# A helical minibinder against rubrerythrin

The target, bacterial rubrerythrin: MALEMDFSRLDGQDALDIAIVIEDEAQVAYEHLADWVAGDGNTEAAEFFKRMAVREKRHKEEITARRAELFGDSPPRYDDAAPWEAEVPDYEALGRKVSLEEAFNVAMGAETRAHDFYAGALEYIEEPKIAELFDWLRKAELEHQRMLTEEMEQHLG

The starting binder, 68 residues long: LTKAQKFMIPFLEFLIESPRAQAVKLHIKMVLENDDLDDDERKYQASKLRKRLEARRDKLQSMIKELQ

Here is the predicted structure of the unmutated complex.
Amino acid sequence: MALEMDFSRLDGQDALDIAIVIEDEAQVAYEHLADWVAGDGNTEAAEFFKRMAVREKRHKEEITARRAELFGDSPPRYDDAAPWEAEVPDYEALGRKVSLEEAFNVAMGAETRAHDFYAGALEYIEEPKIAELFDWLRKAELEHQRMLTEEMEQHLG
Amino acid sequence: LTKAQKFMIPFLEFLIESPRAQAVKLHIKMVLENDDLDDDERKYQASKLRKRLEARRDKLQSMIKELQ
């Protein structure tokens, strides 16, 4: 591992590949949350989480398109960065109902941490087109926090 | 620290507390509170999930140490 990794050469392609991982993490988490709350009969919350998963997937697609425009089809360095070999779990076997509060807290934490990453990363990104994309992603995560707050008020409030 | 180290360390820290990691923590809670499982099965399933979570955390922490 250490012999083959040289982080001193991080470039714009690596920044985009990292962003793809972050958006994939969000997409998968929302898909899990949707399945979990649906198994508890909370179909409206499940639909909301599915819509959020679609939004995260669209972000991945936008980043992927910008990556192809800027760097072509070079393979990603970070295909092993998420060591989870996660399939979507079979939630029918769990038996315990996921509380809506727990599900929304997981989602809000995810959006907050993604926002904080993109905001901090802007300090180190030198290419203007990539900085613009990260700023757009940072703003998107703030919008997602606002959407979650409004949805939480409808379900928990 | 280089720009790469400053960028990669926050990314690796994000992965430790990533949405997937939080989902696994919630899954562990759901297993431990599942009344349809007997105590031995609850402990076994929760232990499997916990070991995966800890292995991922340890790997990411080791990568952070290599960058420092």
């Amino acid at each position: 591992m250490a012999l083959e990794m040289d982080f001193s050469r991080l470039d714009g392609q690596d920044a985009l590949d990292i962003a793809i991982v972050i958006e994939d993490e969000a997409q998968v988490a929302y898909e899990h949350l949707a399945d979990w709350v649906a198994g508890d009969g909370n179909t409206e919350a499940a639909e909301f989480f599915k819509r959020m998963a679609v939004r995260e997937k669209r972000h991945k697609e936008e980043i992927t398109a910008r990556r192809a425009e800027l760097f072509g089809d070079s393979p990603p360095r970070y295909d092993d960065a998420a060591p989870w070999e996660a399939e979507v779990p079979d939630y029918e076997a769990l038996g315990r109902k996921v509380s809506l509060e727990e599900a929304f807290n997981v989602a809000m934490g995810a959006e907050t941490r993604a926002h904080d990453f993109y905001a901090g990363a802007l300090e180190y990104i030198e290419e203007p087109k990539i900085a613009e994309l990260f700023d757009w992603l940072r703003k998107a995560e703030l919008e997602h926090q606002r959407m979650l707050t409004e949805e939480m008020e409808q379900h928990l409030g | 620290l280089t720009k790469a180290q400053k960028f990669m360390i926050p990314f690796l820290e994000f992965l430790i507390e990533s949405p997937r990691a939080q989902a696994v923590k919630l899954h562990i809670k759901m297993v431990l509170e599942n009344d349809d499982l007997d105590d031995d099965e609850r402990k076994y399933q929760a232990s499997k999930l916990r070991k995966r979570l800890e292995a991922r955390r340890d790997k990411l922490q080791s990568m952070i140490k290599e960058l420092q």

The site spanned several target helices and their neighbouring loops. Binder helix 1 laid F7, F11 and F14 across a hydrophobic surface that included target I18, I22 and F117. Helix 2 ran from target E25 toward target W36 and E102, while helix 3 reached target W84 and the target's N-terminal segment.

All structures and binding effects here were computed, so they are presumably reasonable estimates rather than measurements. A script chose the mutations, making each design from the best one so far, called the working design. Mutations always refer to the binder.

## Helix 2 and its flanks

The first mutation, H27E, replaced a helix 2 histidine that lay against target P89 and L94. With H27E, predicted binding improved, and this became the working design. The glutamate rested against target W36 and Y91 without forming a salt bridge, and binder R52 gained a hydrogen bond to the backbone of target V88. Better fit therefore seemed a likelier explanation than charge pairing.

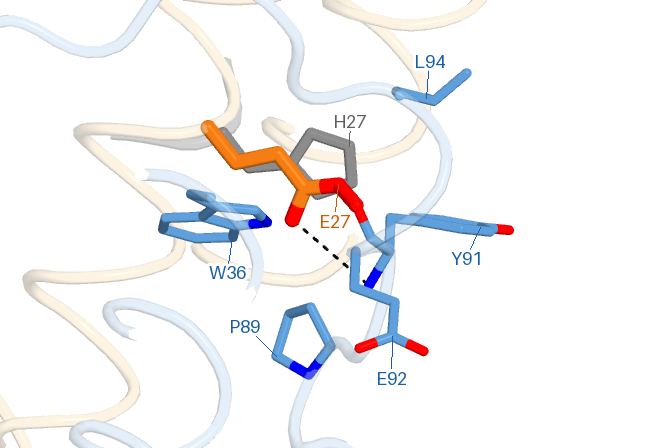
H27E is shown with the old side chain in gray, the new in orange, and target residues including W36, P89 and Y91 in blue. These views use one predicted model apiece and draw its polar contacts as dashes; the description keeps to bonds found in a majority of the models.

E17N+E27Q changed that glutamate and another, in helix 1, that touched target R113. Set against the working design, the variant was about equal in predicted binding. N17 hydrogen-bonded to target R113 through a backbone atom, while Q27 kept target W36 but lost Y91. Neither negative charge appeared essential.

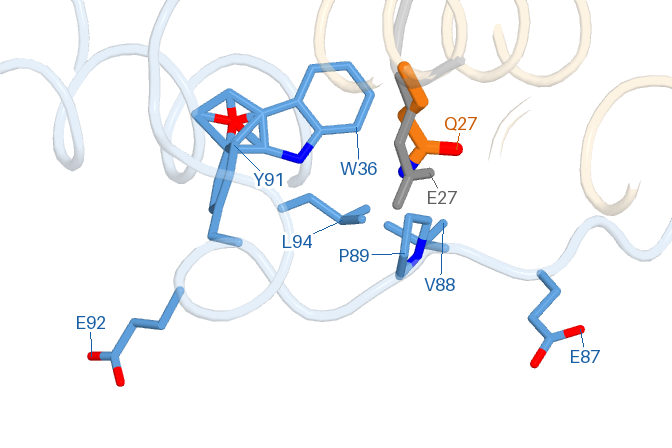
E27Q is shown near target W36, P89 and Y91.

D35W altered a loop residue that had no lasting contact with the target. The modelled interaction was undisturbed. The tryptophan found no steady partner either, probably because it sat too far away for its large ring to be of use.

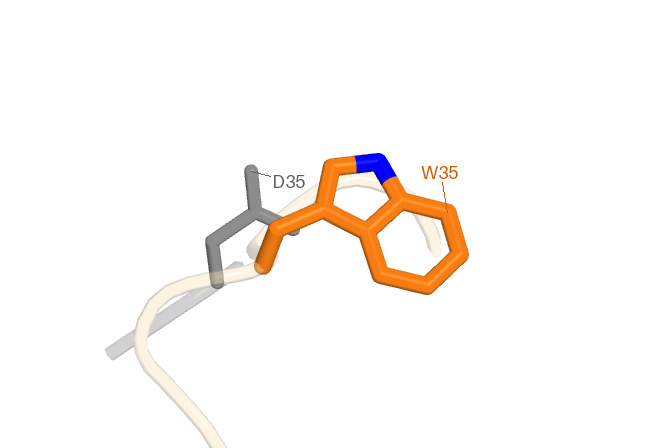
D35W is shown with no target residue near enough to draw.

## The faces of helices 1 and 3

F7Y added a hydroxyl to the binder ring nestled among target L10, A121, Y124 and I125. With F7Y, the binder was predicted to hold the target less firmly. The tyrosine hydrogen-bonded to the backbone of target Y124 and I125 but lost contact with A121. Those bonds may not have repaid the cost of taking a hydroxyl out of water and fitting it into a hydrophobic pocket.

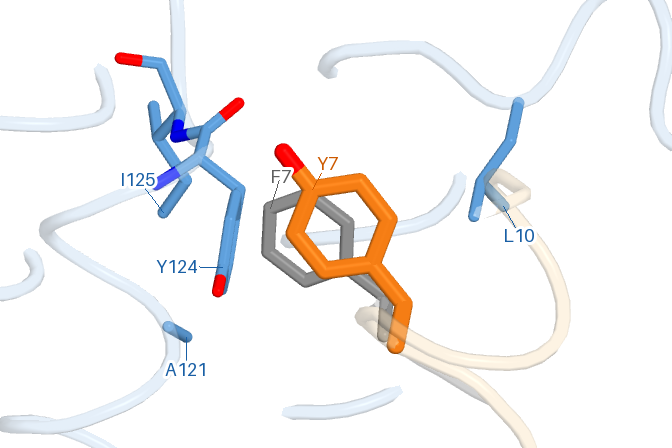
F7Y is shown among target L10, A121, Y124 and I125.

F14V replaced the ring that met target I22, R113 and A114. According to the structural model, F14V greatly decreased binding. Valine kept target I22 and reached F117 but lost R113 and A114, and binder F11 lost its hold on target V21 and I22. The short side chain probably left a space unfilled and unsettled the packing nearby.

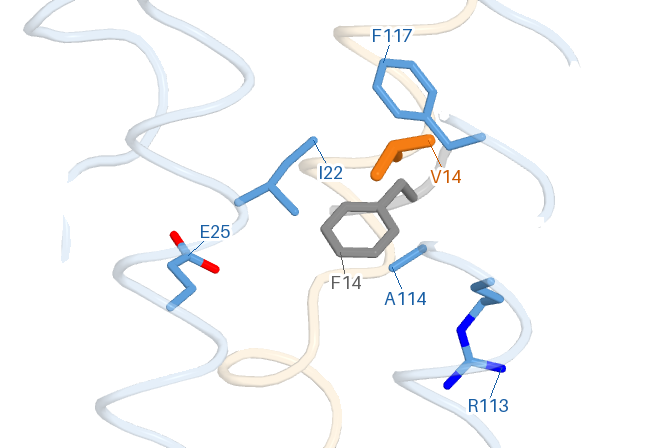
F14V is shown with target I22, R113, A114 and F117.

L12I changed a helix 1 leucine with no regular target partner. With L12I, predicted binding held steady. The isoleucine only grazed target L3, consistent with a conservative swap at the edge of the interface.

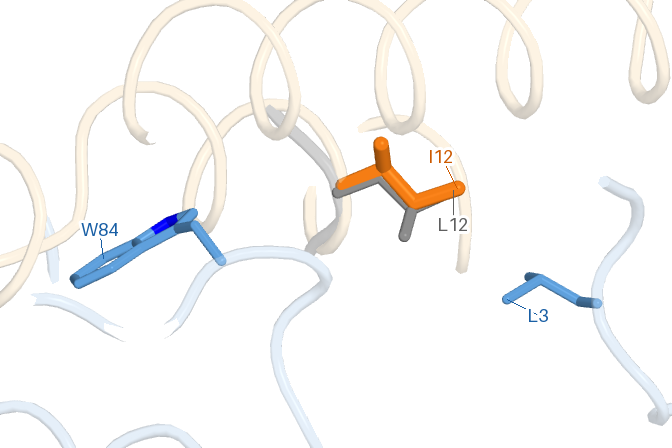
L12I is shown near target L3 and W84.

E33N+L60A changed residues in helices 2 and 3, neither of which consistently touched the target. Compared with the working design, its computed binding was inferior. Neither replacement made a lasting contact, and elsewhere binder M8 lost target I18 and binder V24 lost target P89. Trimming L60 might have loosened the binder's own packing, but the two mutations' effects could not be separated.

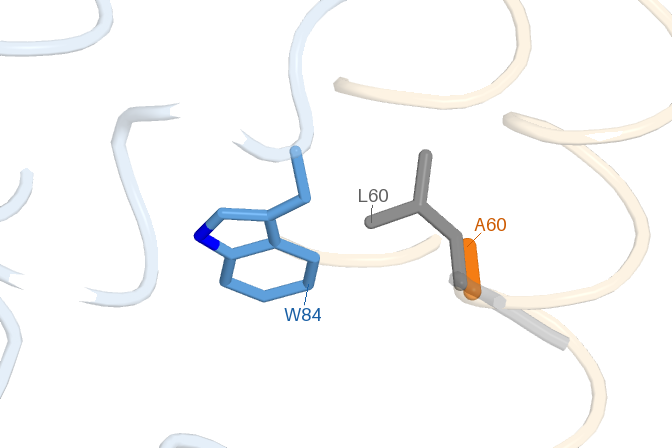
L60A is shown near target W84.

L60F changed the same leucine alone. Due to L60F, the predicted interaction was severely undermined. The ring reached target L3, while binder M30 exchanged target W36 for L94, changes that hardly explained so large a loss. Together with the previous design, this suggested that leucine's size and shape suited the packing around helix 3.

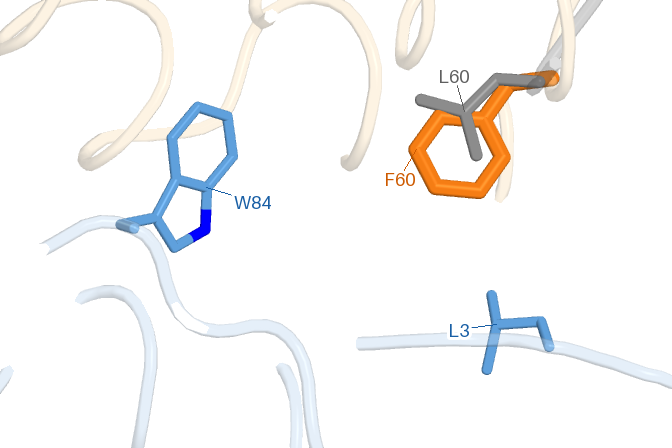
L60F is shown with target L3 and W84.

L67A shortened a residue near the binder's C-terminus that leaned on target F7. With L67A, the binder was expected to hold the target about as firmly. Alanine still touched that ring, so the rest of the leucine apparently added little.

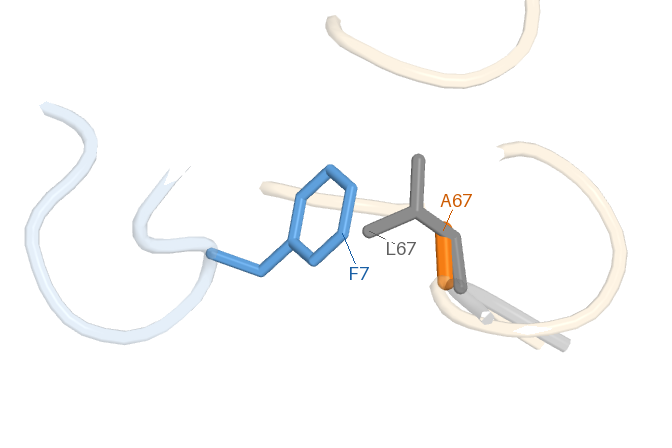
L67A is shown beside target F7.

## Around target R113, W36 and L94

The working design still carried only H27E when E17M replaced the glutamate beside target R113. In the model, E17M left binding essentially unaffected. Methionine kept that contact and added a backbone hydrogen bond, as asparagine had, suggesting a position tolerant of quite different side chains.

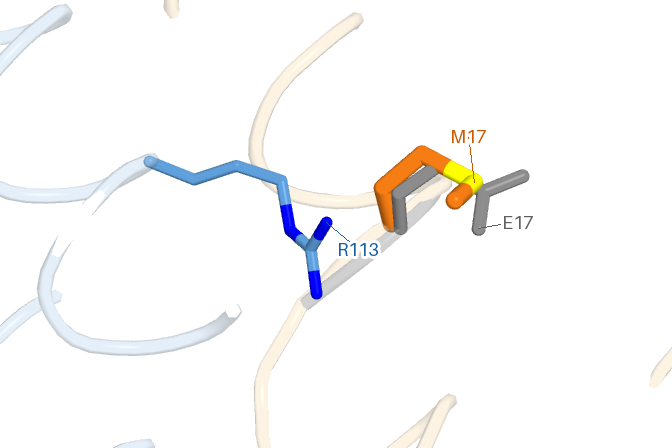
E17M is shown beside target R113.

A23V enlarged a helix 2 alanine that touched target W36. With A23V, computed binding improved, and the mutation joined the working design. Valine met target A29 and H32 as well as W36. Its two additional methyl groups probably filled space against the target helix that alanine had left open.

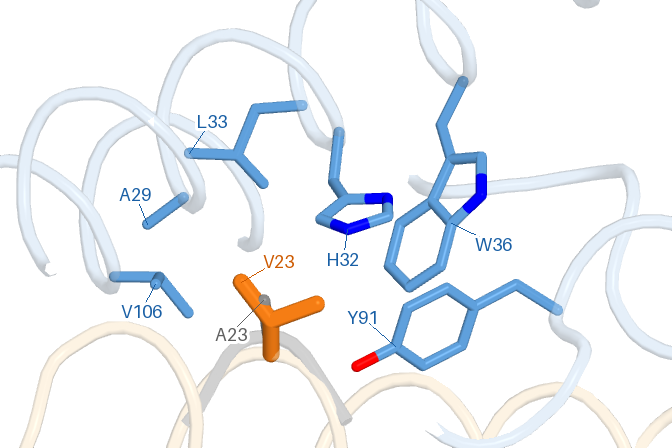
A23V is shown among target A29, H32, L33 and W36.

Q45F replaced a helix 3 glutamine lying against target L94. In predicted binding, the variant was indistinguishable from the working design. Phenylalanine kept that contact and added target P89, but binder V31 lost target L94. The ring may have redistributed packing along this loop more than it strengthened it.

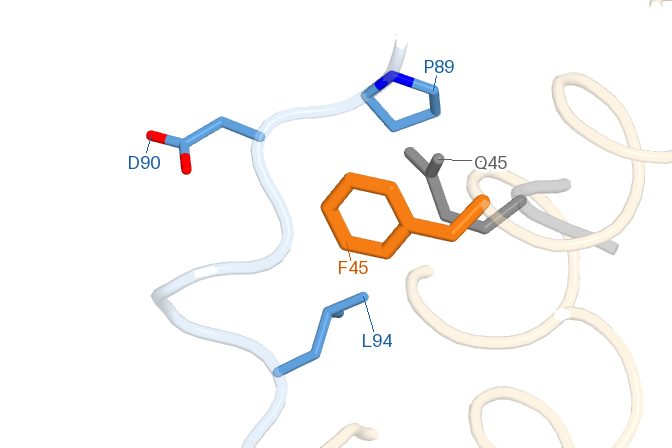
Q45F is shown with target P89, D90 and L94.

K3G+F14Y changed a lysine that then had no stable target contact, along with the ring touching target I22, R113 and A114. The computed interaction was undisturbed by the pair. Tyrosine preserved those contacts where valine had not, suggesting that position 14 needed a large ring but, unlike position 7, could accommodate a hydroxyl.

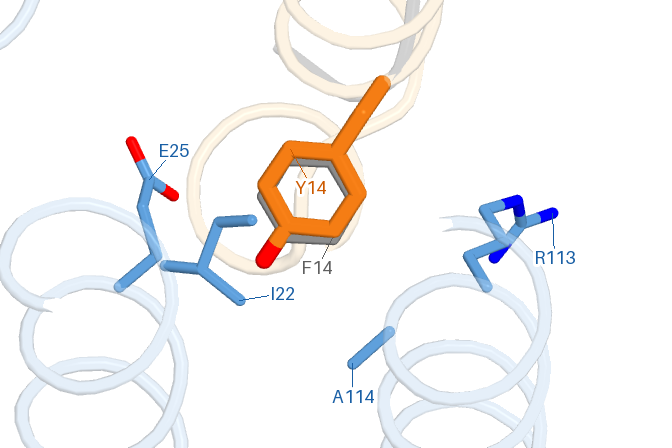
F14Y is shown with target I22, E25, R113 and A114.

P10M+M30Y replaced a helix 1 proline touching target F117 and a helix 2 methionine touching target W36 and V98. With both, the binder was predicted to hold the target more firmly, and both were carried forward. M10 extended across target F117, G120, A121 and Y124. Y30 kept the methionine's partners, added target K97 and E102, and hydrogen-bonded to E102 and the backbone of target S99. The gain could have come from broader hydrophobic coverage, the new polar contacts, or both.

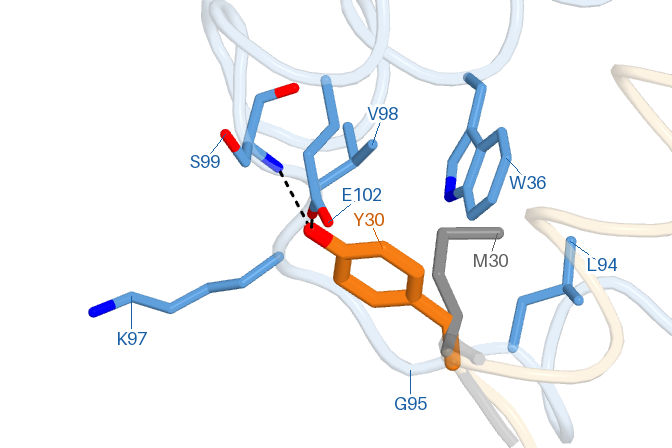
M30Y is shown with target W36, K97, V98, S99 and E102.

## Along helix 2 and across to helix 3

P19A changed the proline at the start of helix 2, which sat against target E25, A26 and A110. According to the model, binding was little affected. Alanine brushed the same residues and target A29 only lightly, so the proline's closer fit seemed dispensable.

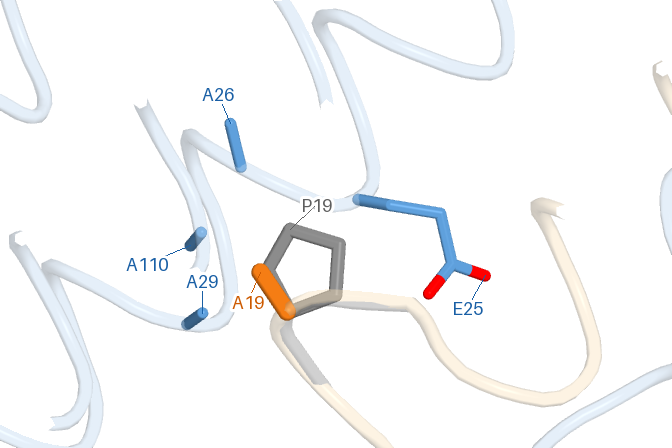
P19A is shown with target E25, A26, A29 and A110.

E27M replaced the glutamate that by now lay against target W36 and L94. With E27M, modelled binding held steady. Methionine touched target W36, P89 and Y91. That an uncharged chain served equally well suggested that the earlier gain came from reaching target W36 or from removing histidine.

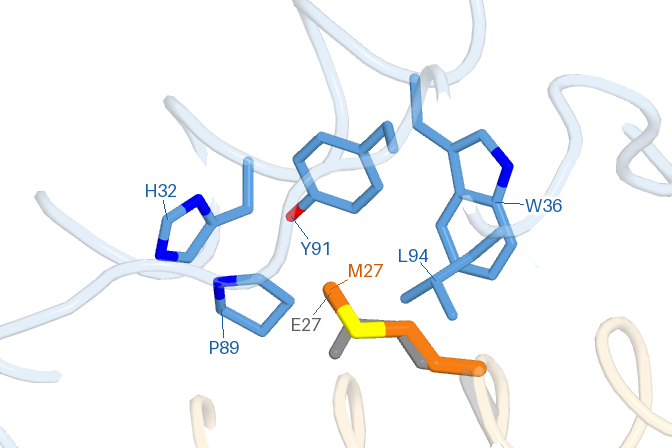
E27M is shown near target W36, P89, Y91 and L94.

K59M changed a helix 3 lysine that skimmed target D80, A81 and P83. Set beside the working design, the variant had comparable predicted binding. Methionine settled against target A82, presumably too small a contact to matter.

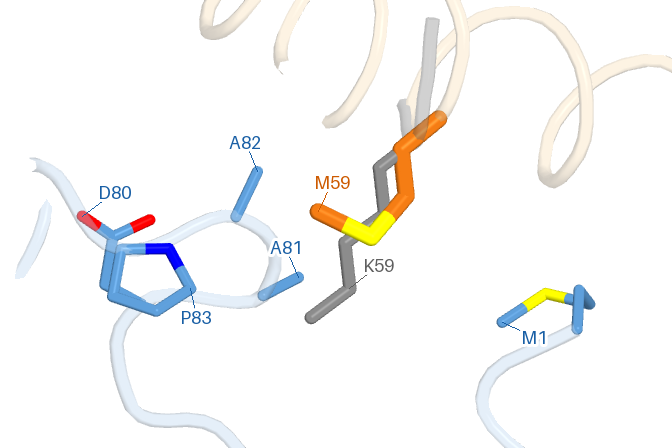
K59M is shown near target D80, A81, A82 and P83.

Y30K replaced the tyrosine that bridged target W36, the K97 to S99 loop and E102. The predicted interaction was undisturbed. Lysine still touched target W36, hydrogen-bonded to the backbone of K97 and formed a salt bridge with E102. Either these contacts stood in for the tyrosine's, or M10 had supplied much of the earlier pair's benefit.

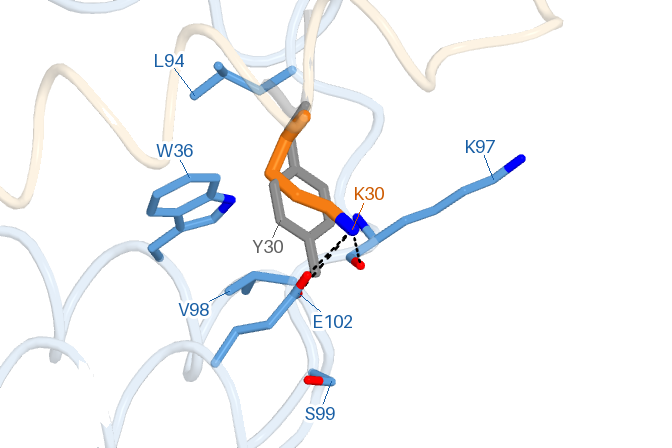
Y30K is shown with target W36, K97, S99 and E102.

R20Q+E27N replaced an arginine touching target E25, V28, A29 and W84, and the glutamate touching target W36 and L94. With the pair, the modelled binder held the target about as firmly. Q20 retained target E25 and V28, including the backbone hydrogen bond to E25, and N27 retained target W36. These surviving contacts may have been the ones that mattered.

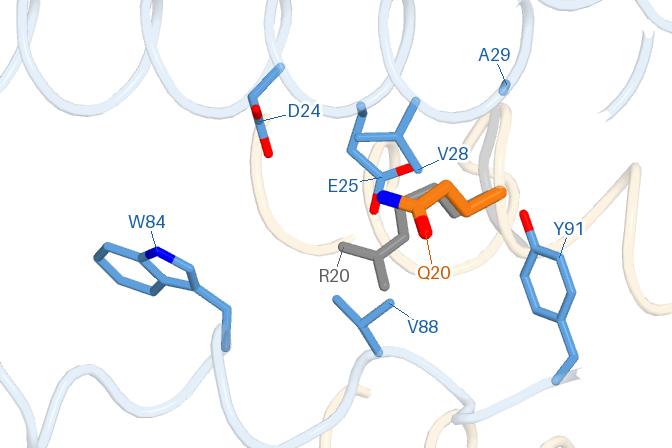
R20Q is shown with target E25, V28, A29 and W84.

## The whole interface

The best design carried P10M+A23V+H27E+M30Y. Its predicted binding was far better than that of the starting binder, and its interface was modelled with confidence.

Its sequence: LTKAQKFMIMFLEFLIESPRAQVVKLEIKYVLENDDLDDDERKYQASKLRKRLEARRDKLQSMIKELQ

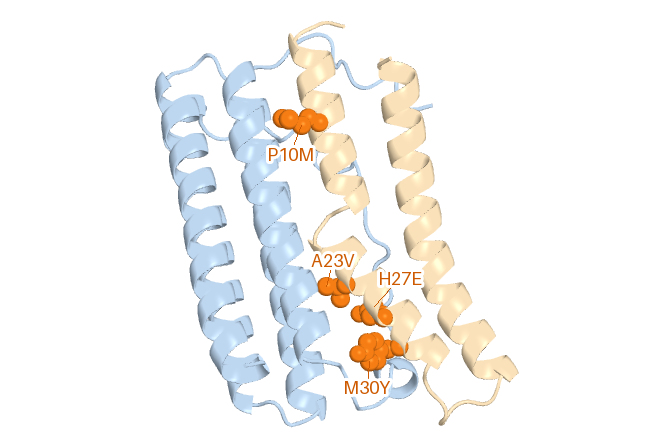
The final complex is shown with the target in pale blue, the binder in pale orange, and the side chains that differ from the start as orange spheres.

On helix 1, the predictions favored large hydrophobic side chains facing target I18, I22 and F117: phenylalanine at position 7 and an aromatic ring at 14. Binder F11 lay between them but was never mutated. Methionine at 10 extended this face toward target Y124, although it was introduced only together with M30Y.

On helix 2, they favored valine over alanine at 23, near target A29, and a side chain at 27 that reached target W36, charged or not. At 30, tyrosine and lysine served alike, each combining nonpolar contact with target W36 and a polar tip for target E102. Binder S18 and R56 supplied polar partners for target E25, but their importance went untested.

The predictions argued against a hydroxyl at 7, a small side chain at 14, and replacing L60 with phenylalanine or possibly alanine. They gave no clear reward for extra hydrophobic surface at positions 35, 45 or 59.